Mutating a nanobody against a polymerase nucleotidyl transferase domain

The target was a polymerase nucleotidyl transferase domain-containing protein from a Candidatus Woesearchaeota archaeon.

Target sequence: MDRKRIREVKGCLEKGFLRFVETIKKRFDAKVLLFGSRAKGECFEFSDYDVIVISNKFHGIPWHKRISDIVKYWRLNKDLHVLPYTKKEFEKKKTMRTIVQVAAKEGFYL

Starting nanobody, numbered sequentially along the chain: QVQLQESGGGLVQPGGSLRLSCAASGSSGRPYIMGWYRQVPGKERELVATIYSNGYLDFADSARGRFTISRGNAKNTVYLQMNNLKPEDTAVYYCWSFWMSGGAESTWGQGTQVTVSS

Predicted starting complex, target first:
């Protein structure tokens, strides 16, 4: 990923989103992968935030509880789409024809 | 309060098909996620398939390739099409919805029995 794209993507992200990401990274010892239109540097006012949250702290935690544990920190008046996986789950889904494969190829790590 | 109404369960022979449906009522919005879990007695519920409000899908490995999940034209309705059913698919299937309101709430249906037996 070149330096111009990095600046465009980060410049397109709201401060509240960046605070949310920092909270998730600390709370879950997580990596956060931004994907979708904002990962392409598109600053549309109503664009969704699409993220994969990767954390081994999700091991043994049901999918629905992972979602609720993450979204309780969301404060923006924008749509958030979060896909929470362990590292092992992420690596497996990355090898299949899934949205995870697309995100792994085109996404931006925060 | 949000309520979920499941239907479509039943008895089917191996190799057969069933279509489960779930309708959410009691809210004026679209749920953030709807989907299906299943539970075999003595085990915890496991995810089968989910659909996000924007159309993103996720499937358990056991369901991939045999099951499809779709949203109906009616607001807050989802379907689980189950093809090539196997005895190990026998379970109680629960509809699940998650709402991103201020409290972030998860709601479960009462369950519908699916039995795959010759």
């Amino acid at each position: 990923m070149d330096r111009k794209r990095i600046r465009e993507v980060k410049g397109c992200l709201e401060k509240g989103f960046l605070r949310f990401v920092e909270t998730i990274k600390k709370r879950f010892d997580a990596k956060v992968l931004l994907f979708g239109s904002r990962a392409k540097g598109e600053c549309f006012e109503f664009s969704d935030y699409d993220v994969i949250v990767i954390s081994n702290k999700f091991h043994g935690i049901p999918w629905h509880k992972r979602i609720s544990d993450i979204v309780k920190y969301w404060r923006l008046n924008k749509d958030l789409h979060v896909l929470p996986y362990t590292k092992k789950e992420f690596e497996k889904k990355k090898t299949m024809r899934t949205i995870v494969q697309v995100a792994a190829k085109e996404g931006f790590y925060l | 309060q949000v309520q979920l109404q499941e239907s479509g369960g039943g008895l089917v022979q191996p190799g057969g098909s069933l279509r489960l449906s779930c309708a959410a009522s009691g809210s004026s919005g679209r749920p953030y996620i709807m989907g299906w879990y299943r539970q075999v007695p003595g085990k915890e519920r496991e995810l089968v398939a989910t659909i996000y409000s924007n159309g993103y899908l996720d499937f358990a490995d056991s369901a991939r390739g045999r099951f499809t999940i779709s949203r109906g034209n009616a607001k807050n309705t989802v379907y689980l099409q189950m093809n090539n059913l196997k005895p190990e698919d026998t379970a109680v299937y629960y509809c699940w919805s998650f709402w991103m309101s201020g409290g972030a709430e998860s709601t479960w249906g009462q369950g519908t029995q699916v039995t795959v037996s010759s």

Nothing here was measured: every structure and every effect on binding was predicted by computer.

The first design combined Y52R in CDR2 with F98I in CDR3, and it ranked lower than its parent, the starting nanobody. Y52 had rested against target W63 and V82 and hydrogen-bonded to the V82 backbone. Arginine kept that bond but exchanged the nonpolar contacts for one with target H81. I98 reached the same target residues as phenylalanine: I67, S68 and V71. The missing ring at 52 was a plausible cause, although the two mutations could not be separated.

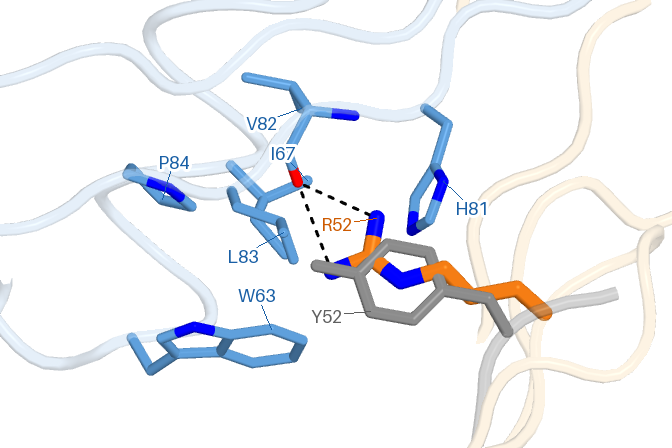
Y52R near target W63, H81 and V82, with the old side chain gray, the new one orange and target residues blue. Only one of the repeated predictions is pictured each time, with dashes for its possible hydrogen bonds; only those that persist from model to model count as bonds in the text.

F98A, made alone, came out behind in the prediction. Phenylalanine had covered I67, S68 and V71 on a target helix, whereas alanine made no lasting contact. Binder Y32 also lost its hold on target L80 and H81. A methyl group was probably too small to bury this largely nonpolar patch.

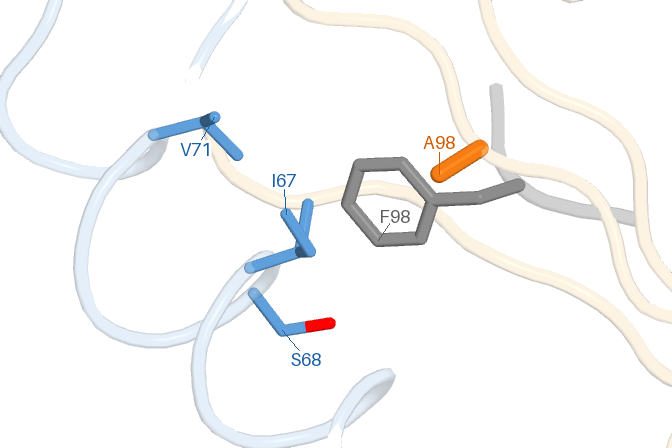
F98A beside target I67, S68 and V71.

With Y56I in CDR2 and S106N in CDR3, predicted affinity rose. Y56 had touched target F35, D50, H81 and I99, with a hydrogen bond to D50. Isoleucine gave up that bond and settled against target F35 and L83, two hydrophobic partners suited to a branched hydrocarbon. N106 lay against target H64, which serine had only grazed. Either improvement in fit could have outweighed the lost bond, and this design became the parent.

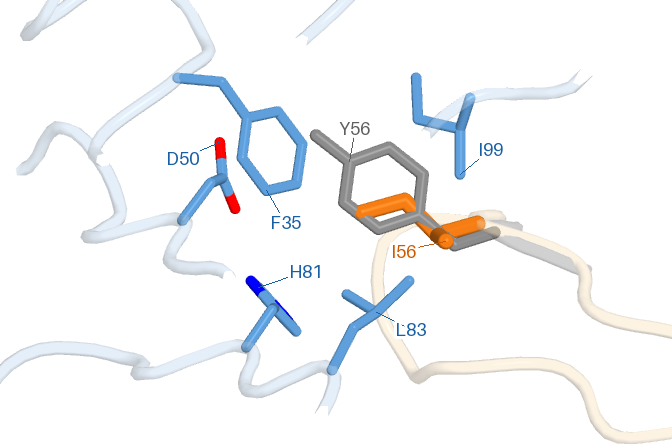
Y56I among target F35, D50, H81, L83 and I99.

F98W scored below the new parent. Despite its greater size, tryptophan touched only target I67, giving up S68 and V71. The double ring apparently could not lie along the helix as phenylalanine did, so extra hydrophobic bulk brought no extra coverage.

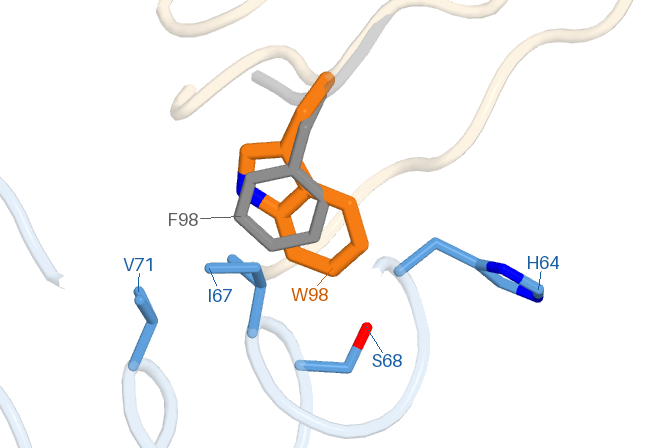
F98W beside target H64, I67, S68 and V71.

The design carrying Y32T in CDR1 and Y52W ranked worse. Y32 had bridged target I67, V71, L80 and H81 and hydrogen-bonded to the backbone of L80 and V82, while the short threonine only brushed L80 and H81. W52 kept the tyrosine's contacts with target H81, V82 and L83 and added W63, but lost the bond to the V82 backbone. Both mutations thus removed hydrogen bonds to a target strand, which may have cost more than the new contacts returned.

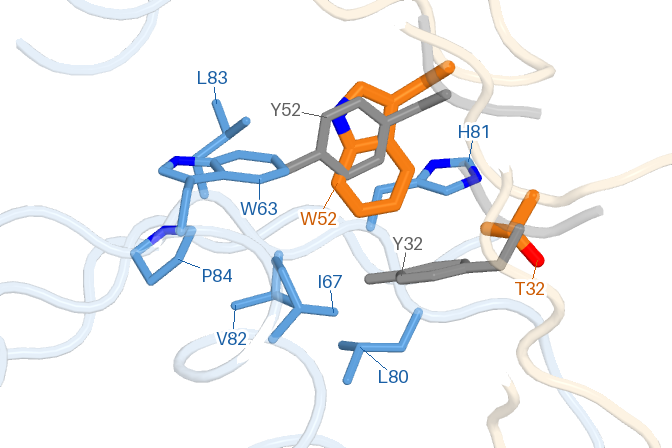
Y52W and Y32T near target W63, I67 and the stretch from L80 to P84.

F59E, in CDR2, came out ahead in the prediction and was carried forward. Both the old and new residues hydrogen-bonded to target K93 through their backbone, so direct contacts did not explain the gain. Glutamate may have offered long-range attraction to target K92 and K93, or simply suited an exposed position. Elsewhere, binder T50 and D58 gained contact with target W63, while binder Y32 lost its bond to the target V82 backbone.

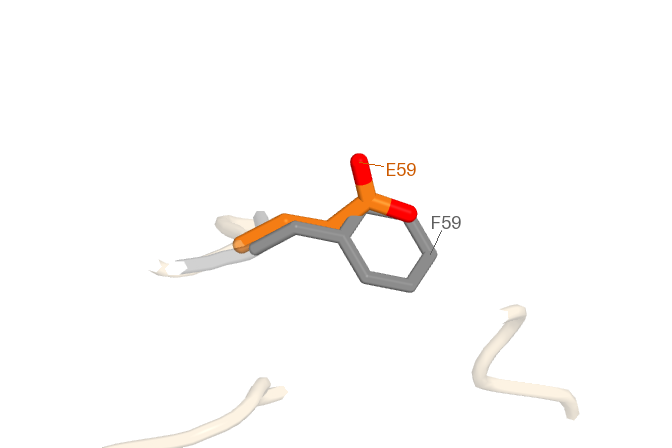
F59E, with no target residue near enough to be drawn.

Y32R with F98M ranked about level with the parent, which was retained. Arginine abandoned the tyrosine's contacts with target I67, V71 and L80 and formed a salt bridge with target D79. Methionine touched target I67 and S68, where phenylalanine in this parent touched S68 and V71. The charge pair may have offset the lost packing, and a long, flexible, nonpolar side chain seemed tolerable at 98.

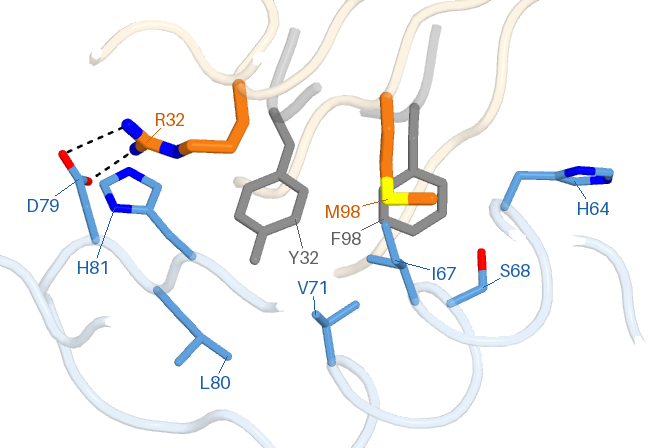
Y32R and F98M near target I67, S68, V71, D79 and L80.

Predicted affinity fell sharply with Y52E and L57V, both in CDR2. Glutamate hydrogen-bonded to target H81 but lost the tyrosine's packing against V82 and its bond to that residue's backbone. L57 had been at the fringe of target L83 and I99, and valine made no stable contact. Since position 57 had little to lose, the likelier cause was a charged group replacing a ring beside a nonpolar surface.

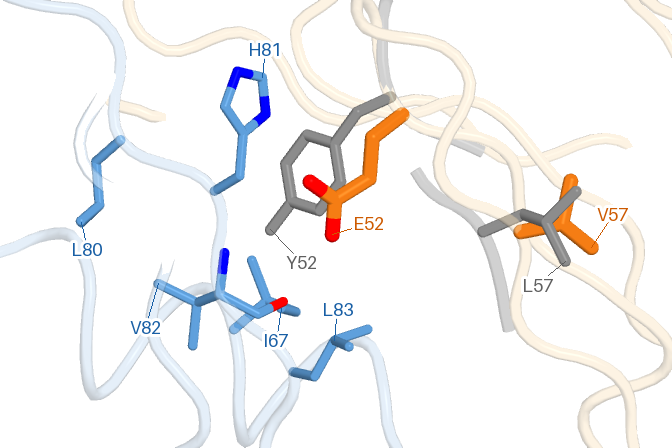
Y52E and L57V near target H81, V82 and L83.

A design with Y32N and N106L ranked lower. N32 hydrogen-bonded to target D79, in place of the tyrosine's bond to the L80 backbone and its contacts with I67, V71 and L80. L106 leaned on target H64, which asparagine only skimmed in this parent. Asparagine at 32 may have been too short to reach the strand backbone, though the leucine could also have contributed.

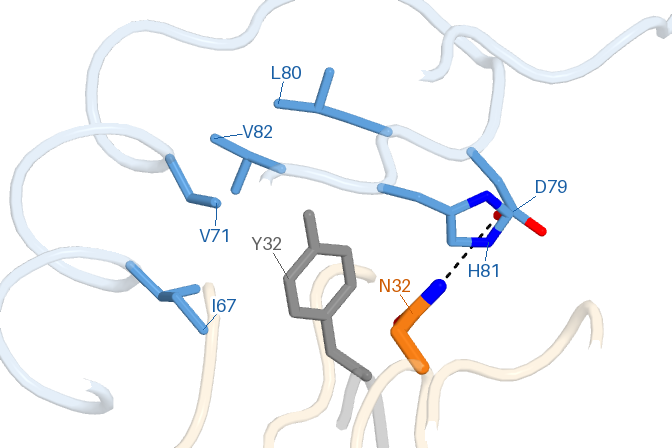
Y32N near target I67, V71, D79 and L80.

D58S in CDR2 and W96Y in CDR3 together scored far below the parent. Aspartate had touched target W63 and Y85, hydrogen-bonded to Y85 and formed a salt bridge with K93; serine kept only the W63 contact. Binder W96 had spanned target W63 and H64, but tyrosine reached H64 alone, and binder T50 also lost W63. Two smaller side chains probably left this part of the target poorly covered.

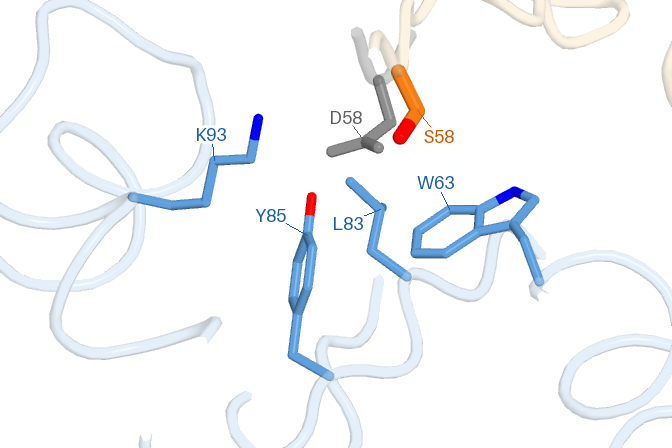
D58S near target W63, L83, Y85 and K93.

D58M with F98M left predicted affinity essentially unchanged, and neither was kept. M58 lay against target W63 and Y85 without the aspartate's hydrogen bond or salt bridge, while binder D61 picked up a salt bridge to target K93. M98 again touched target I67 and S68. The result suggested that the charge at 58 was dispensable if a sizeable nonpolar side chain took its place.

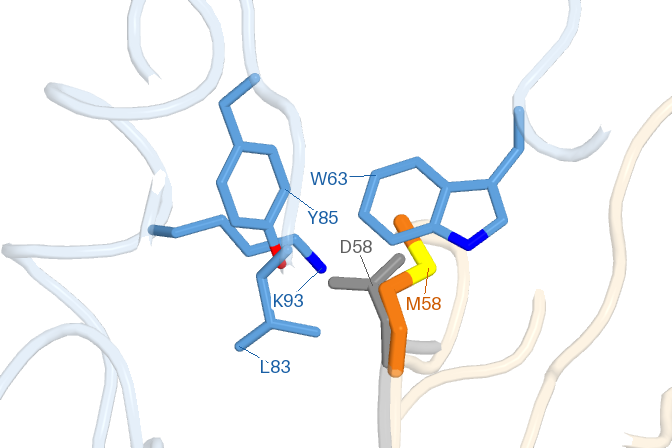
D58M near target W63, L83, Y85 and K93.

The pairing of T50N in CDR2 with N106E came out far behind in the prediction. Binder T50 had nestled against target W63, which asparagine hardly reached, and E106 remained marginal to target H64. Binder Y37 lost a hydrogen bond to H64, and binder W96 lost contact with W63. The added polarity may have unsettled the packing around this pair of target rings, although neither mutation was tested alone.

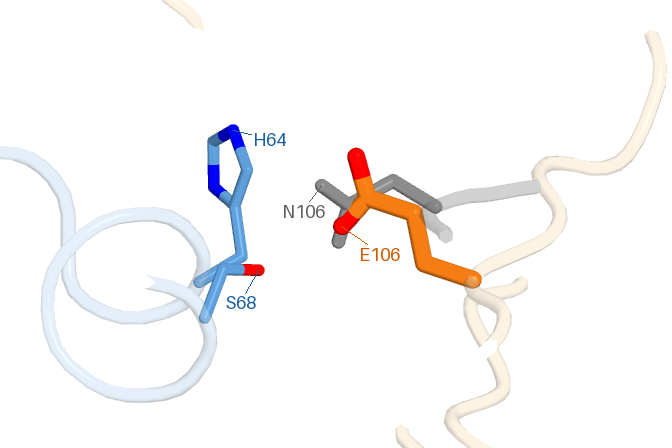
N106E near target H64 and S68.

N54K in CDR2, combined with F98I, also ranked far worse. N54 had lain against target H81 and hydrogen-bonded to it, whereas lysine reached for a salt bridge with target D79. Binder Y52 lost its packing against target V82, and binder I56 lost target F35 and L83. I98 touched target I67 and S68, as the tolerated methionine had. That pointed tentatively to the lysine, whose new charge pair came with a loosened CDR2.

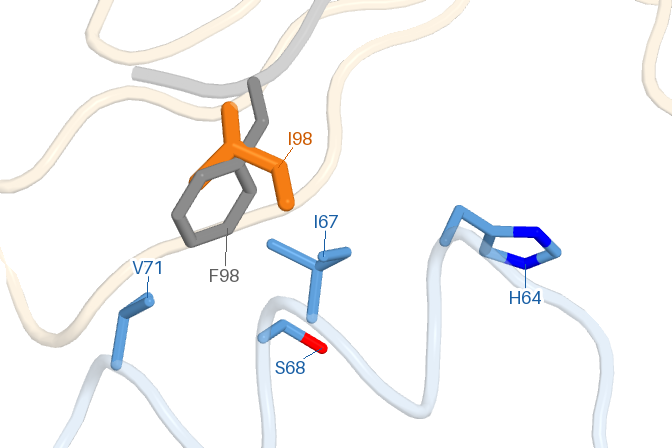
F98I beside target H64, I67, S68 and V71.

Y32Q with D58I scored above the parent and replaced it. Glutamine gave up the tyrosine's nonpolar contacts but kept the hydrogen bond to the target L80 backbone and added one to H81. One methylene longer than asparagine, it apparently had the reach for both. I58 traded the aspartate's interactions with target Y85 and K93 for hydrophobic contact with L83, while staying against W63. Binder Y52 gained a hydrogen bond to W63 and contact with L83, and binder E59 lost its backbone bond to target K93. How the gain divided between the two mutations was unresolved.

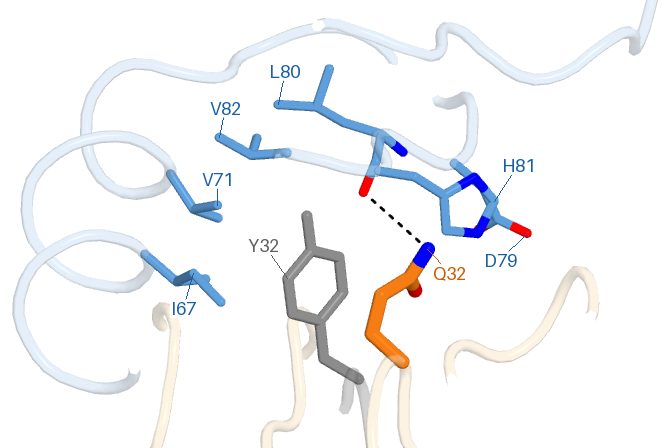
Y32Q near target I67, V71, D79, L80, H81 and V82.

Y52A with F98L ranked far below this parent. Y52 had contacted target H81, V82 and L83 and hydrogen-bonded to W63 and the V82 backbone, and alanine kept only a glancing touch on H81. Leucine at 98 made only faint contact with target I67, S68 and V71. Removing both rings presumably weakened the predicted grip on strand and helix at once.

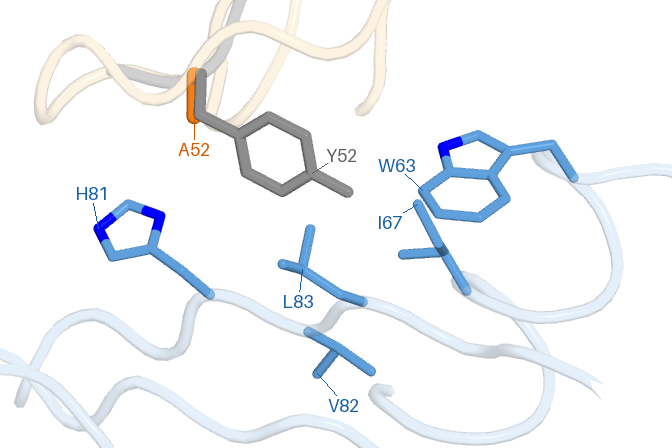
Y52A near target W63, I67, H81, V82 and L83.

With F98N alone, predicted affinity fell. Asparagine retained target I67 but lost S68 and V71, and new hydrogen bonds from binder N106 to target S68 and the H64 backbone did not compensate. A short, polar amide was probably a poor cover for this nonpolar face of the helix.

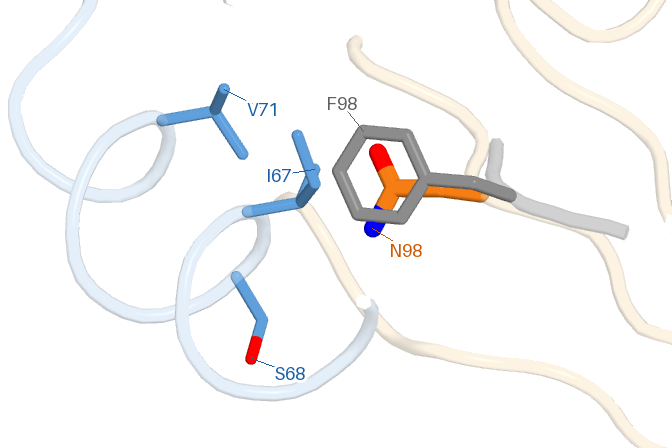
F98N beside target I67, S68 and V71.

M100L and A104G, both in CDR3, produced a design that ranked on a par with the parent and was not carried forward. Leucine preserved the methionine's contacts with target V71 and W74 and added D79, while glycine gave up most of the alanine's contact with V71. Either these changes mattered little or their effects cancelled.

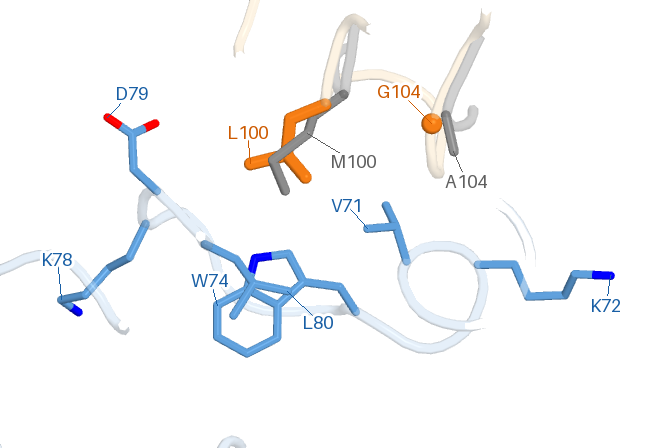
M100L and A104G near target V71, W74 and D79.

I33M in CDR1 with N54F came out far behind in the prediction. Methionine touched target I67 just as isoleucine had. Phenylalanine stayed against target H81 but could not reproduce the asparagine's hydrogen bonds to H81 and D50, and binder I56 lost contact with target L83. As with lysine at 54, the loss of a compact hydrogen-bonding group was the likelier explanation, though it was not isolated.

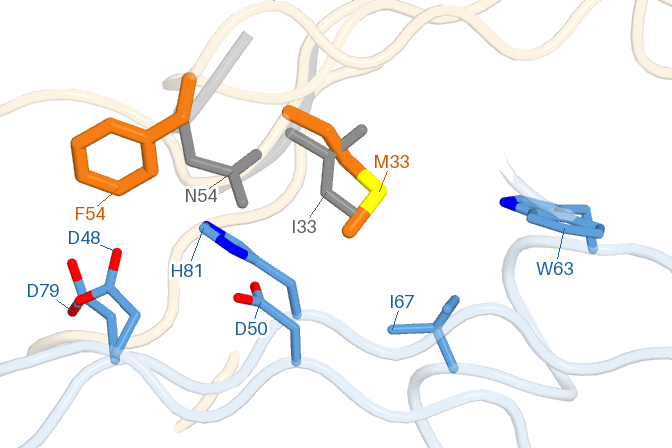
N54F and I33M near target D50, I67 and H81.

The best design overall therefore carried Y32Q, Y56I, D58I, F59E and S106N. It ranked far higher than the starting nanobody, and its interface was predicted with confidence.

Final sequence: QVQLQESGGGLVQPGGSLRLSCAASGSSGRPQIMGWYRQVPGKERELVATIYSNGILIEADSARGRFTISRGNAKNTVYLQMNNLKPEDTAVYYCWSFWMSGGAENTWGQGTQVTVSS

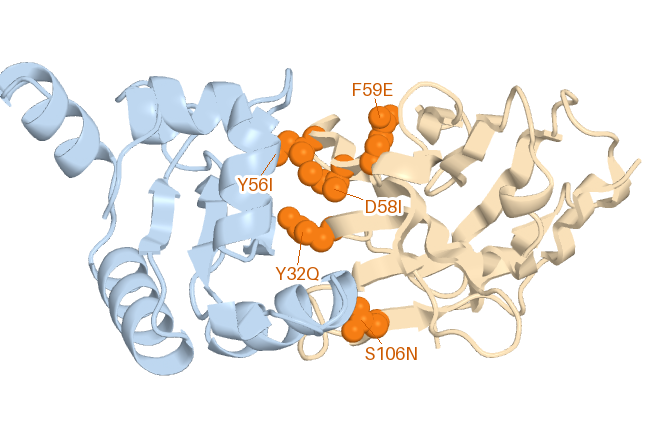
The final complex, with the target pale blue, the binder pale orange and side chains that differ from the start as orange spheres.

Against this target, the predictions favored nonpolar cover of the helix running from W63 to V71. Binder L47, I58 and W96 met target W63, binder Y37, W96, N106 and W108 met target H64, and binder F98 lay across target I67, S68 and V71. Phenylalanine was the preferred residue at 98. Methionine appeared tolerable in paired mutations, whereas alanine, asparagine and tryptophan each ranked worse alone.

Along the target strand from L80 to L83, the predictions favored well-placed hydrogen bonds flanked by hydrophobic packing. In the binder this meant glutamine at 32 for the target L80 backbone and H81, tyrosine at 52 for W63 and the V82 backbone, and asparagine at 54 for D50 and H81. Isoleucines at binder 56 and 58 covered target L83 and its neighbors F35 and W63, though each arrived with another mutation. Glutamate was favored at 59, with binder D61 pairing with target K92 and K93.

The changes to avoid, judged mostly from paired mutations, were replacing binder Y52 or N54, placing a short side chain at 32, and thinning the packing around target W63 and H64. New salt bridges to target D79 accompanied no predicted gain when they came at the expense of existing packing and hydrogen bonds.